Substitutions in a nanobody against Bartonella washoeensis inositol monophosphatase

The target was inositol monophosphatase from Bartonella washoeensis, with this sequence: MIENNKKKQYLHLVFGGELKNLNSNQFRNPDDLDVVGIFADYQSAHEAWQAKAQSSVDNALQRYYIVDLHQFLDPETGDAE

The starting nanobody, numbered sequentially along the chain, was: QVQLQESGGGLVQAGGSLRLSCAASERTYRIYAVGWFRQAPGREREFLAQILSRDGATYYAESVKDRTTISRDNAKNTVYLEMNNLNADDTGIYFCAALVERGNRISGFSLYWGQGTQVTVSS

Modelled complex:
């Protein structure tokens, strides 16, 4: 039996910035965040994240993240509103 | 909040081109990126292209990258999508979306969507 293979599109945001300190969840300059891109597949997001994380190893406060924008693009179950 | 207005849709002949506009009414939030997506009836919404606000870097879906251009005009606060060599599979509703950040926290980003503009490709 061949399953219906319609793919749900998950959006992965890669971004980073300098934290105020090592114990903070706040950025030093929130107007200067480094948005790397929005990726439809996780592998592309991971590669972009990895490149940025490697280029910033000299600054322990510069952090990069992959976050799911859980904005759901499936027309049957979308919740973009 | 951010309000987005798409325009430029309509009926286009196969082999023709489209040029869509996404105008943003920027209010209280910085826009970090604008993306274009499309959706045909009964199908999931598909990413087409994005442009980053900081440096203007662009990214394209592989399936359309050879015939698609995203660009922006900062003076008009408008992002454009051009697509050439249209065919029937390009019929659908085209949406722009803006990536905004609403807090000084790691997970403060969200997408705001426009209402969409219909593009219909005829032979």

Every structure and outcome here was a computer prediction, and none was measured in a laboratory.

1. The first candidate carried Leu52Glu, Tyr59Lys and Phe109Ile, and ranked far lower than the starting design. In the nanobody's CDR2, Leu52 had rested on target Val35 and Tyr59 had hydrogen-bonded to the backbone of target Val36. In CDR3, Phe109 had covered the target's Leu13, Phe15, Leu33 and Val35. No reliable binding mode remained, perhaps because a charge and a smaller side chain suited this hydrophobic surface poorly.

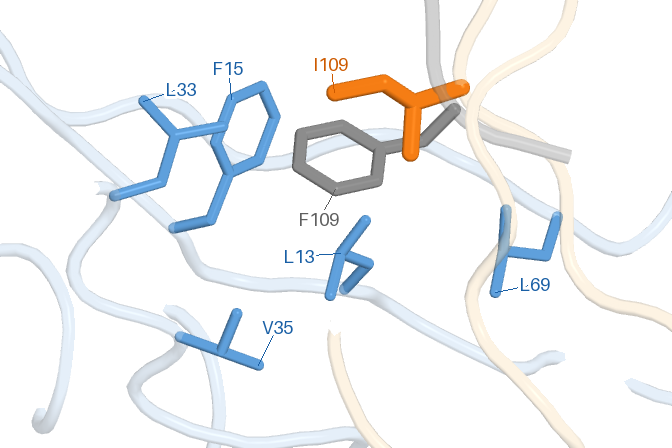
Phe109Ile is shown with the old side chain gray, the new one orange, and target residues, including Leu13, Phe15 and Val35, blue. In every panel, a dashed line is a polar contact in that particular model; the text follows the consensus of the predictions, so the two can differ.

2. With Arg30Ser, Arg54Ser and Ile106Phe, predicted affinity was much lower, and the nanobody's position became uncertain. CDR1's Arg30 had only grazed target Asp31, but CDR2's Arg54 had formed salt bridges with target Asp32 and Asp34. CDR3's Ile106 had nestled against target Asn25, Phe27 and Tyr65. Lost charge pairing or added bulk could have been responsible.

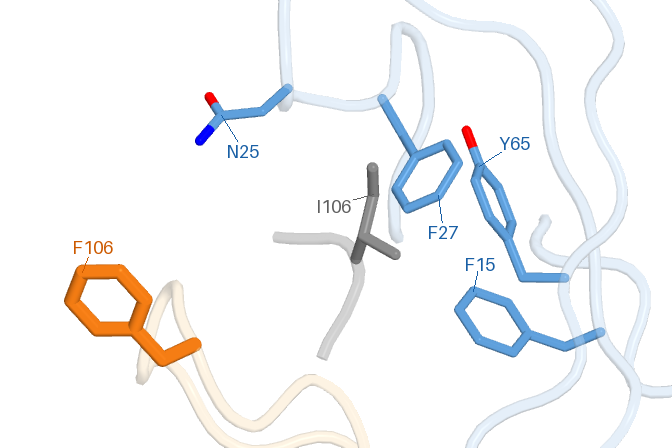
Ile106Phe is overlaid on the earlier pose beside target Asn25, Phe27 and Tyr65.

3. Gln50Phe with Leu111His was computed to be strongly unfavorable. CDR2's Gln50 had lain against target Ile38 and hydrogen-bonded to its backbone, while CDR3's Leu111 had met target Leu69. Phenylalanine could not offer that side-chain bond, and histidine made a hydrophobic contact more polar. Either might explain why no convincing complex emerged.

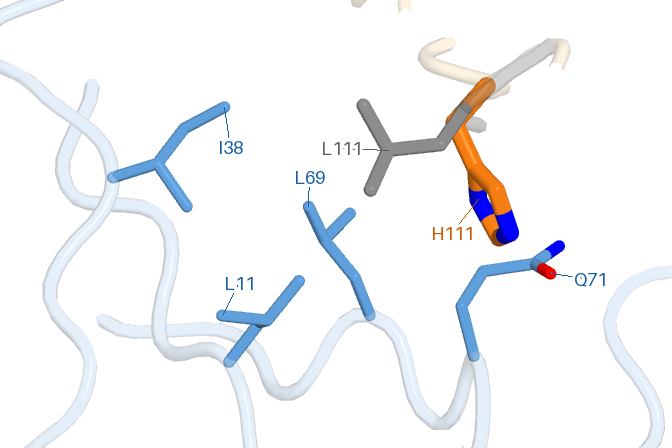
Leu111His is overlaid on the earlier pose near target Leu11, Ile38 and Leu69.

4. Next came Arg54Tyr, Tyr59Leu and Asn104Pro, which ranked far lower, with no dependable pose. CDR3's Asn104 had sat against target Gln26, Phe27 and Pro30, hydrogen-bonding to the Phe27 backbone. Proline cannot donate a hydrogen bond and constrains a loop, but the simultaneous loss of Arg54's charge left the cause open.

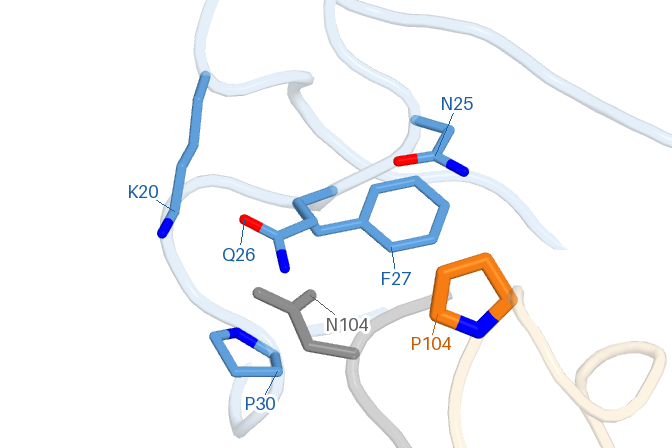
Asn104Pro is overlaid on the earlier pose beside target Gln26, Phe27 and Pro30.

5. The candidate with Tyr59Arg and Leu99Arg was predicted to bind much worse. CDR3's Leu99 had been surrounded by target Leu13, Val35, Ile38 and Leu69. Burying a charge among those strand residues would be costly, a plausible reason that the pose could no longer be trusted.

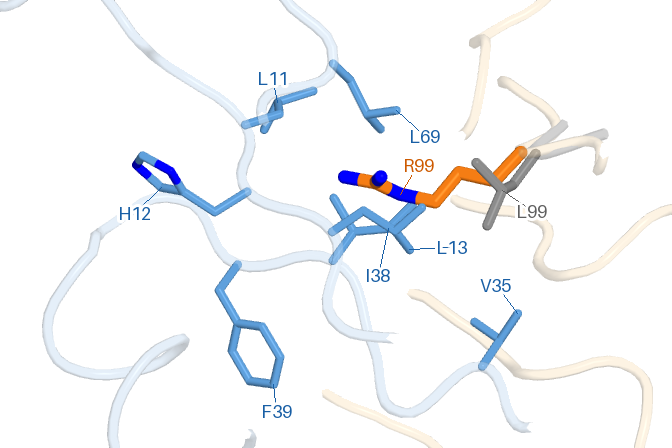
Leu99Arg is overlaid on the earlier pose among target Leu13, Val35, Ile38 and Leu69.

6. Tyr59Phe, Glu101Asp and Leu111Ala together lowered predicted affinity sharply, leaving the binding mode unresolved. Tyr59 lost its hydroxyl, and CDR3's Glu101, which had just brushed target Leu33, was shortened. Alanine at 111 was probably too small to reach target Leu69, though the three effects could not be separated.

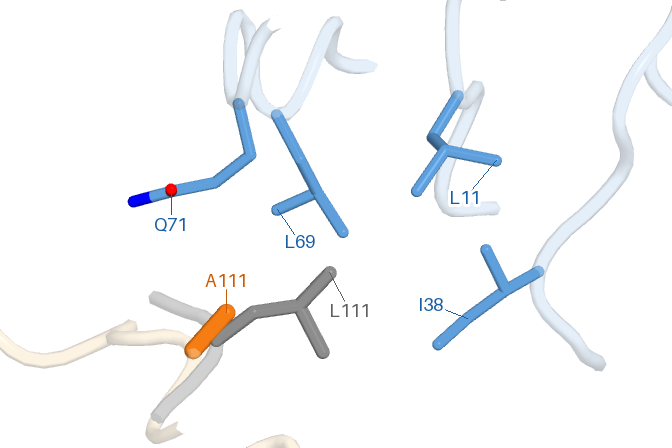
Leu111Ala is overlaid on the earlier pose near target Ile38 and Leu69.

7. Tyr59Val alone left the ranking essentially unchanged and was not retained. The hydrogen bond to target Val36 disappeared, and valine made no lasting contact in its place. That bond therefore seemed dispensable, and its loss was unlikely to explain the earlier declines.

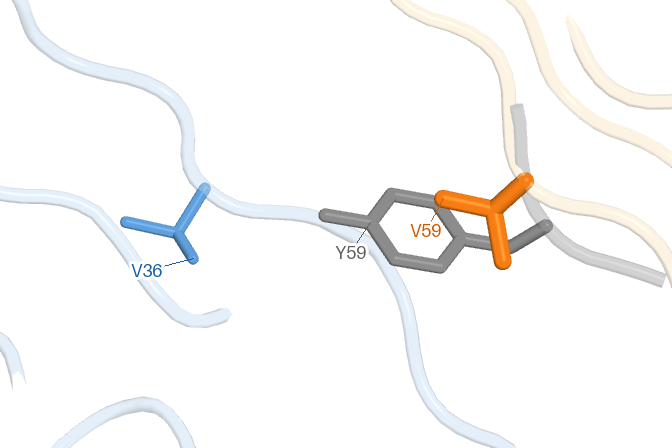
Tyr59Val is shown near target Val36.

8. Gln50Ile, Leu52Asp and Asn104Trp ranked lower, without a well-defined complex. The substitutions removed the polar side chains that had faced target Ile38 and Phe27, and placed an acid where leucine had met target Val35. Any of them might have disturbed the fit.

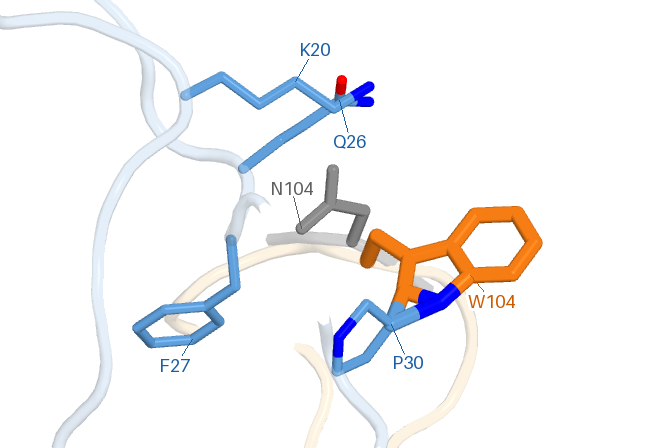
Asn104Trp is shown beside target Gln26, Phe27 and Pro30.

9. Leu111Gly, on its own, was computed to be highly unfavorable, and no credible pose survived. Glycine left no side chain to meet target Leu69 and may also have loosened CDR3. This suggested that the histidine and alanine tried here earlier had been costly too. The starting design was still the current lead.

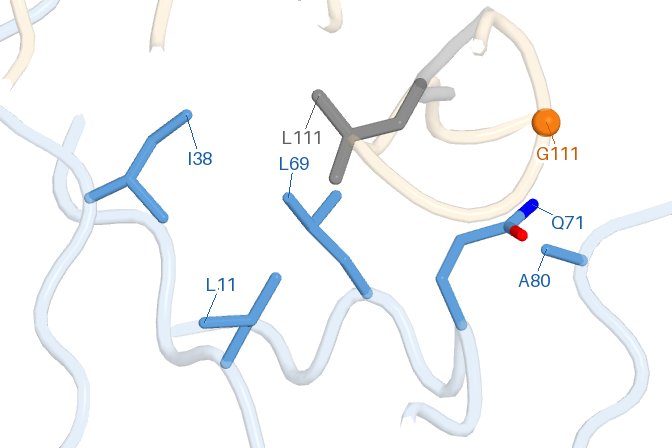
Leu111Gly is overlaid on the earlier pose near target Leu11, Ile38 and Leu69.

10. Phe109Trp, also alone, ranked far higher and became the current lead. Tryptophan touched the same target residues, Leu13, Phe15, Leu33 and Val35, and its larger ring presumably filled the patch more completely. Elsewhere, nanobody Arg30 gained a salt bridge with target Asp31, and Asn104 a backbone-to-backbone hydrogen bond with target Phe27. Arg54 gave up its salt bridge with target Asp32.

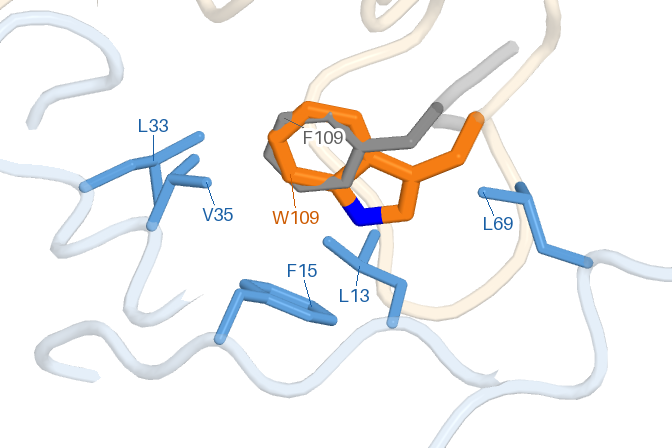
Phe109Trp is shown against target Leu13, Phe15, Leu33 and Val35.

11. Adding Tyr32Asn, Leu52Arg and Ile106Phe made predicted affinity much lower and the pose unreliable. CDR1's Tyr32 had hydrogen-bonded to the backbone of target Pro30 while leaning on Leu33 and Val35. Asparagine likely sacrificed that packing, arginine brought a charge to target Val35, and phenylalanine may have crowded target Phe27 and Tyr65.

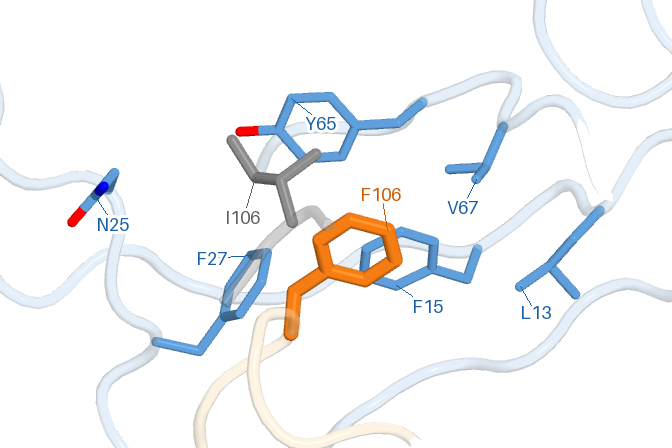
Ile106Phe is overlaid on the earlier pose near target Phe15, Phe27 and Tyr65.

12. Arg30Ser, Ile106Phe and Trp109Ala ranked far below the current lead, with no settled binding mode. Serine could not keep the salt bridge to target Asp31, and alanine removed the ring covering the target's hydrophobic patch. Given the effect of enlarging residue 109, shrinking it was a likely contributor.

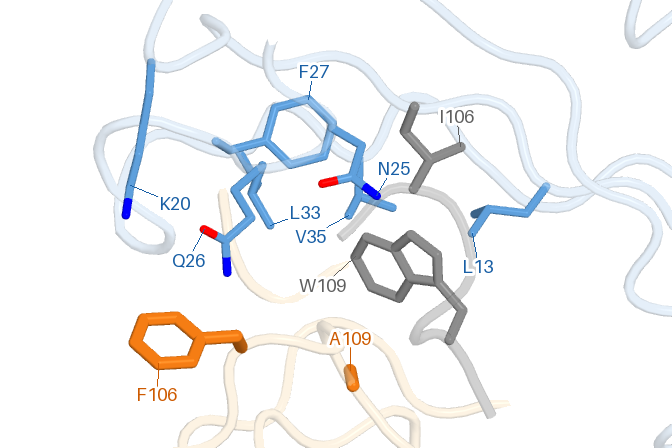
Trp109Ala and Ile106Phe are overlaid on the earlier pose near target Leu13, Phe27, Leu33 and Val35.

13. Glu101Leu with Ser110Ala, both in CDR3, was predicted to bind better, and the pair joined the current lead. Leu101 lightly touched target Pro30 as well as Leu33, while Ala110 kept serine's contact with target Phe72. Less polar side chains may have suited these nonpolar neighbors. Nanobody Asn104 regained contact with target Gln26 and Leu111 with Leu69, although Asn104's backbone-to-backbone bond and framework Trp113's contact with target Leu73 were lost.

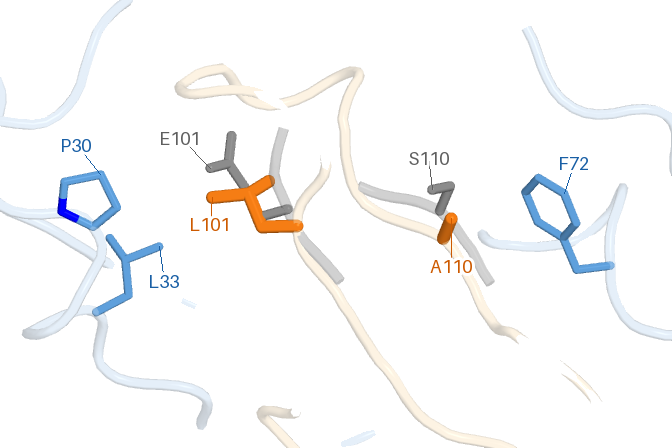
Ser110Ala and Glu101Leu are shown with target Pro30, Leu33 and Phe72.

14. Tyr32Phe, Gln50Tyr and Ile106Leu ranked lower than the current lead. Without a hydroxyl, Phe32 lost the hydrogen bond to target Pro30, whereas Tyr50 preserved the one to target Ile38. Leu106 kept target Phe15 and Tyr65 but no longer reached Phe27. Nanobody Leu99 and Trp109 also lost touch with target Ile38 and Val35, respectively. These losses apparently outweighed gains such as Arg54's restored salt bridge with target Asp32.

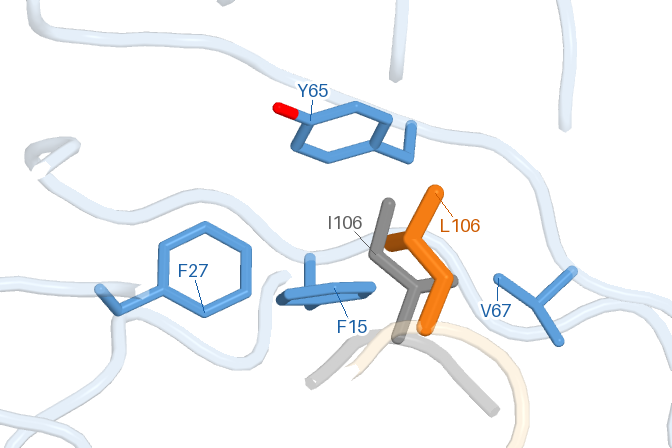
Ile106Leu is shown among target Phe15, Phe27, Tyr65 and Val67.

15. Predicted affinity was higher with Leu52Ile, Arg54Lys and Gly108Ala, and all three were carried into the current lead. Ile52 still rested on target Val35. Lys54 kept arginine's hydrogen bond to the backbone of target Asp32 but not the one to Leu33. CDR3's Ala108, like glycine, made no persistent target contact. The contacts did not explain the gain, although alanine may have stiffened the loop.

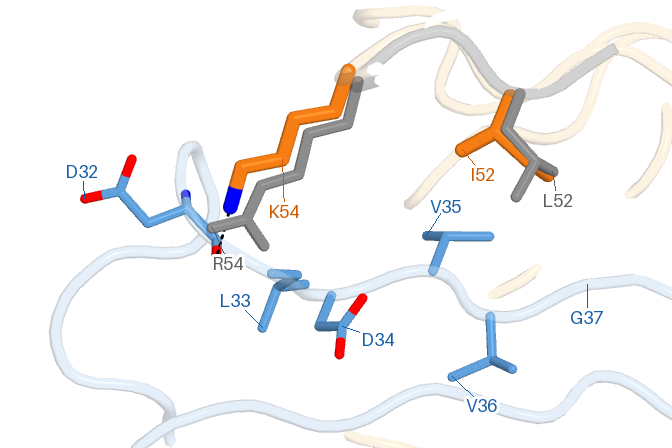
Arg54Lys and Leu52Ile are shown along target Asp32 to Gly37.

16. Leu99Pro was computed to be unfavorable and was not kept. Proline still met target Leu13 and Ile38 but missed Val35, and the nanobody shifted. Its Lys54 traded the hydrogen bond with target Asp32 for a salt bridge with Asp34, while Arg30 lost its salt bridge and Ile52 left target Val35. The short, rigid ring probably could not fill leucine's place.

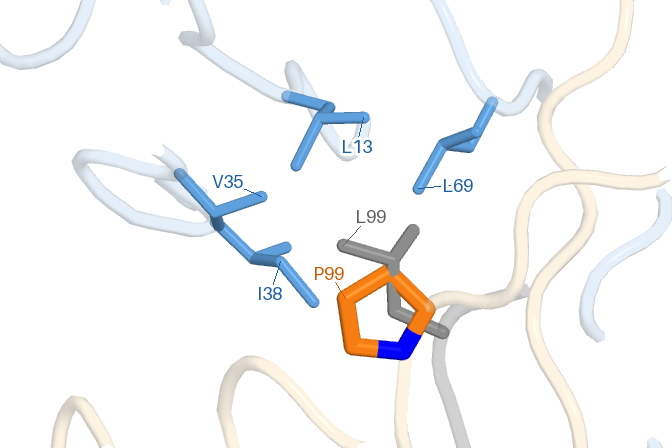
Leu99Pro is shown among target Leu13, Val35, Ile38 and Leu69.

The best design was candidate 15, carrying Leu52Ile, Arg54Lys, Glu101Leu, Gly108Ala, Phe109Trp and Ser110Ala. It ranked far higher than the start, with a confidently predicted interface, and had this sequence: QVQLQESGGGLVQAGGSLRLSCAASERTYRIYAVGWFRQAPGREREFLAQIISKDGATYYAESVKDRTTISRDNAKNTVYLEMNNLNADDTGIYFCAALVLRGNRISAWALYWGQGTQVTVSS

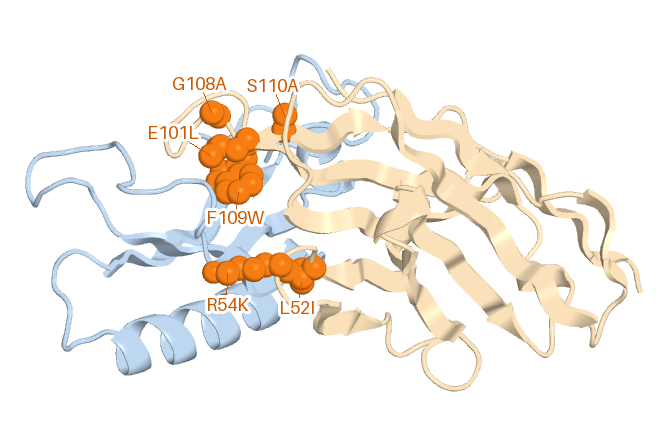
The final complex shows the target in pale blue, the nanobody in pale orange and the substituted side chains as orange spheres.

The predictions favored, above all, hydrophobic cover for the target's strands: nanobody Trp109 over target Leu13, Phe15, Leu33 and Val35, Leu99 between target Leu13, Val35 and Ile38, and Leu111 against target Leu69. Single substitutions supported each of these. Combined substitutions gave weaker support to leucine or isoleucine at nanobody position 52, isoleucine at 106, and nonpolar residues at 101 and 110.

Around that core, the best design kept hydrogen bonds from Tyr32, Gln50 and Asn104 to the target's backbone, and positive side chains at 30 and 54 beside its acidic loop. Tyr59 appeared optional. The predictions argued against glycine at 111 and proline at 99, and, less directly, against shrinking residue 109, putting phenylalanine at 106, or placing charges on the hydrophobic surface at 52 and 99.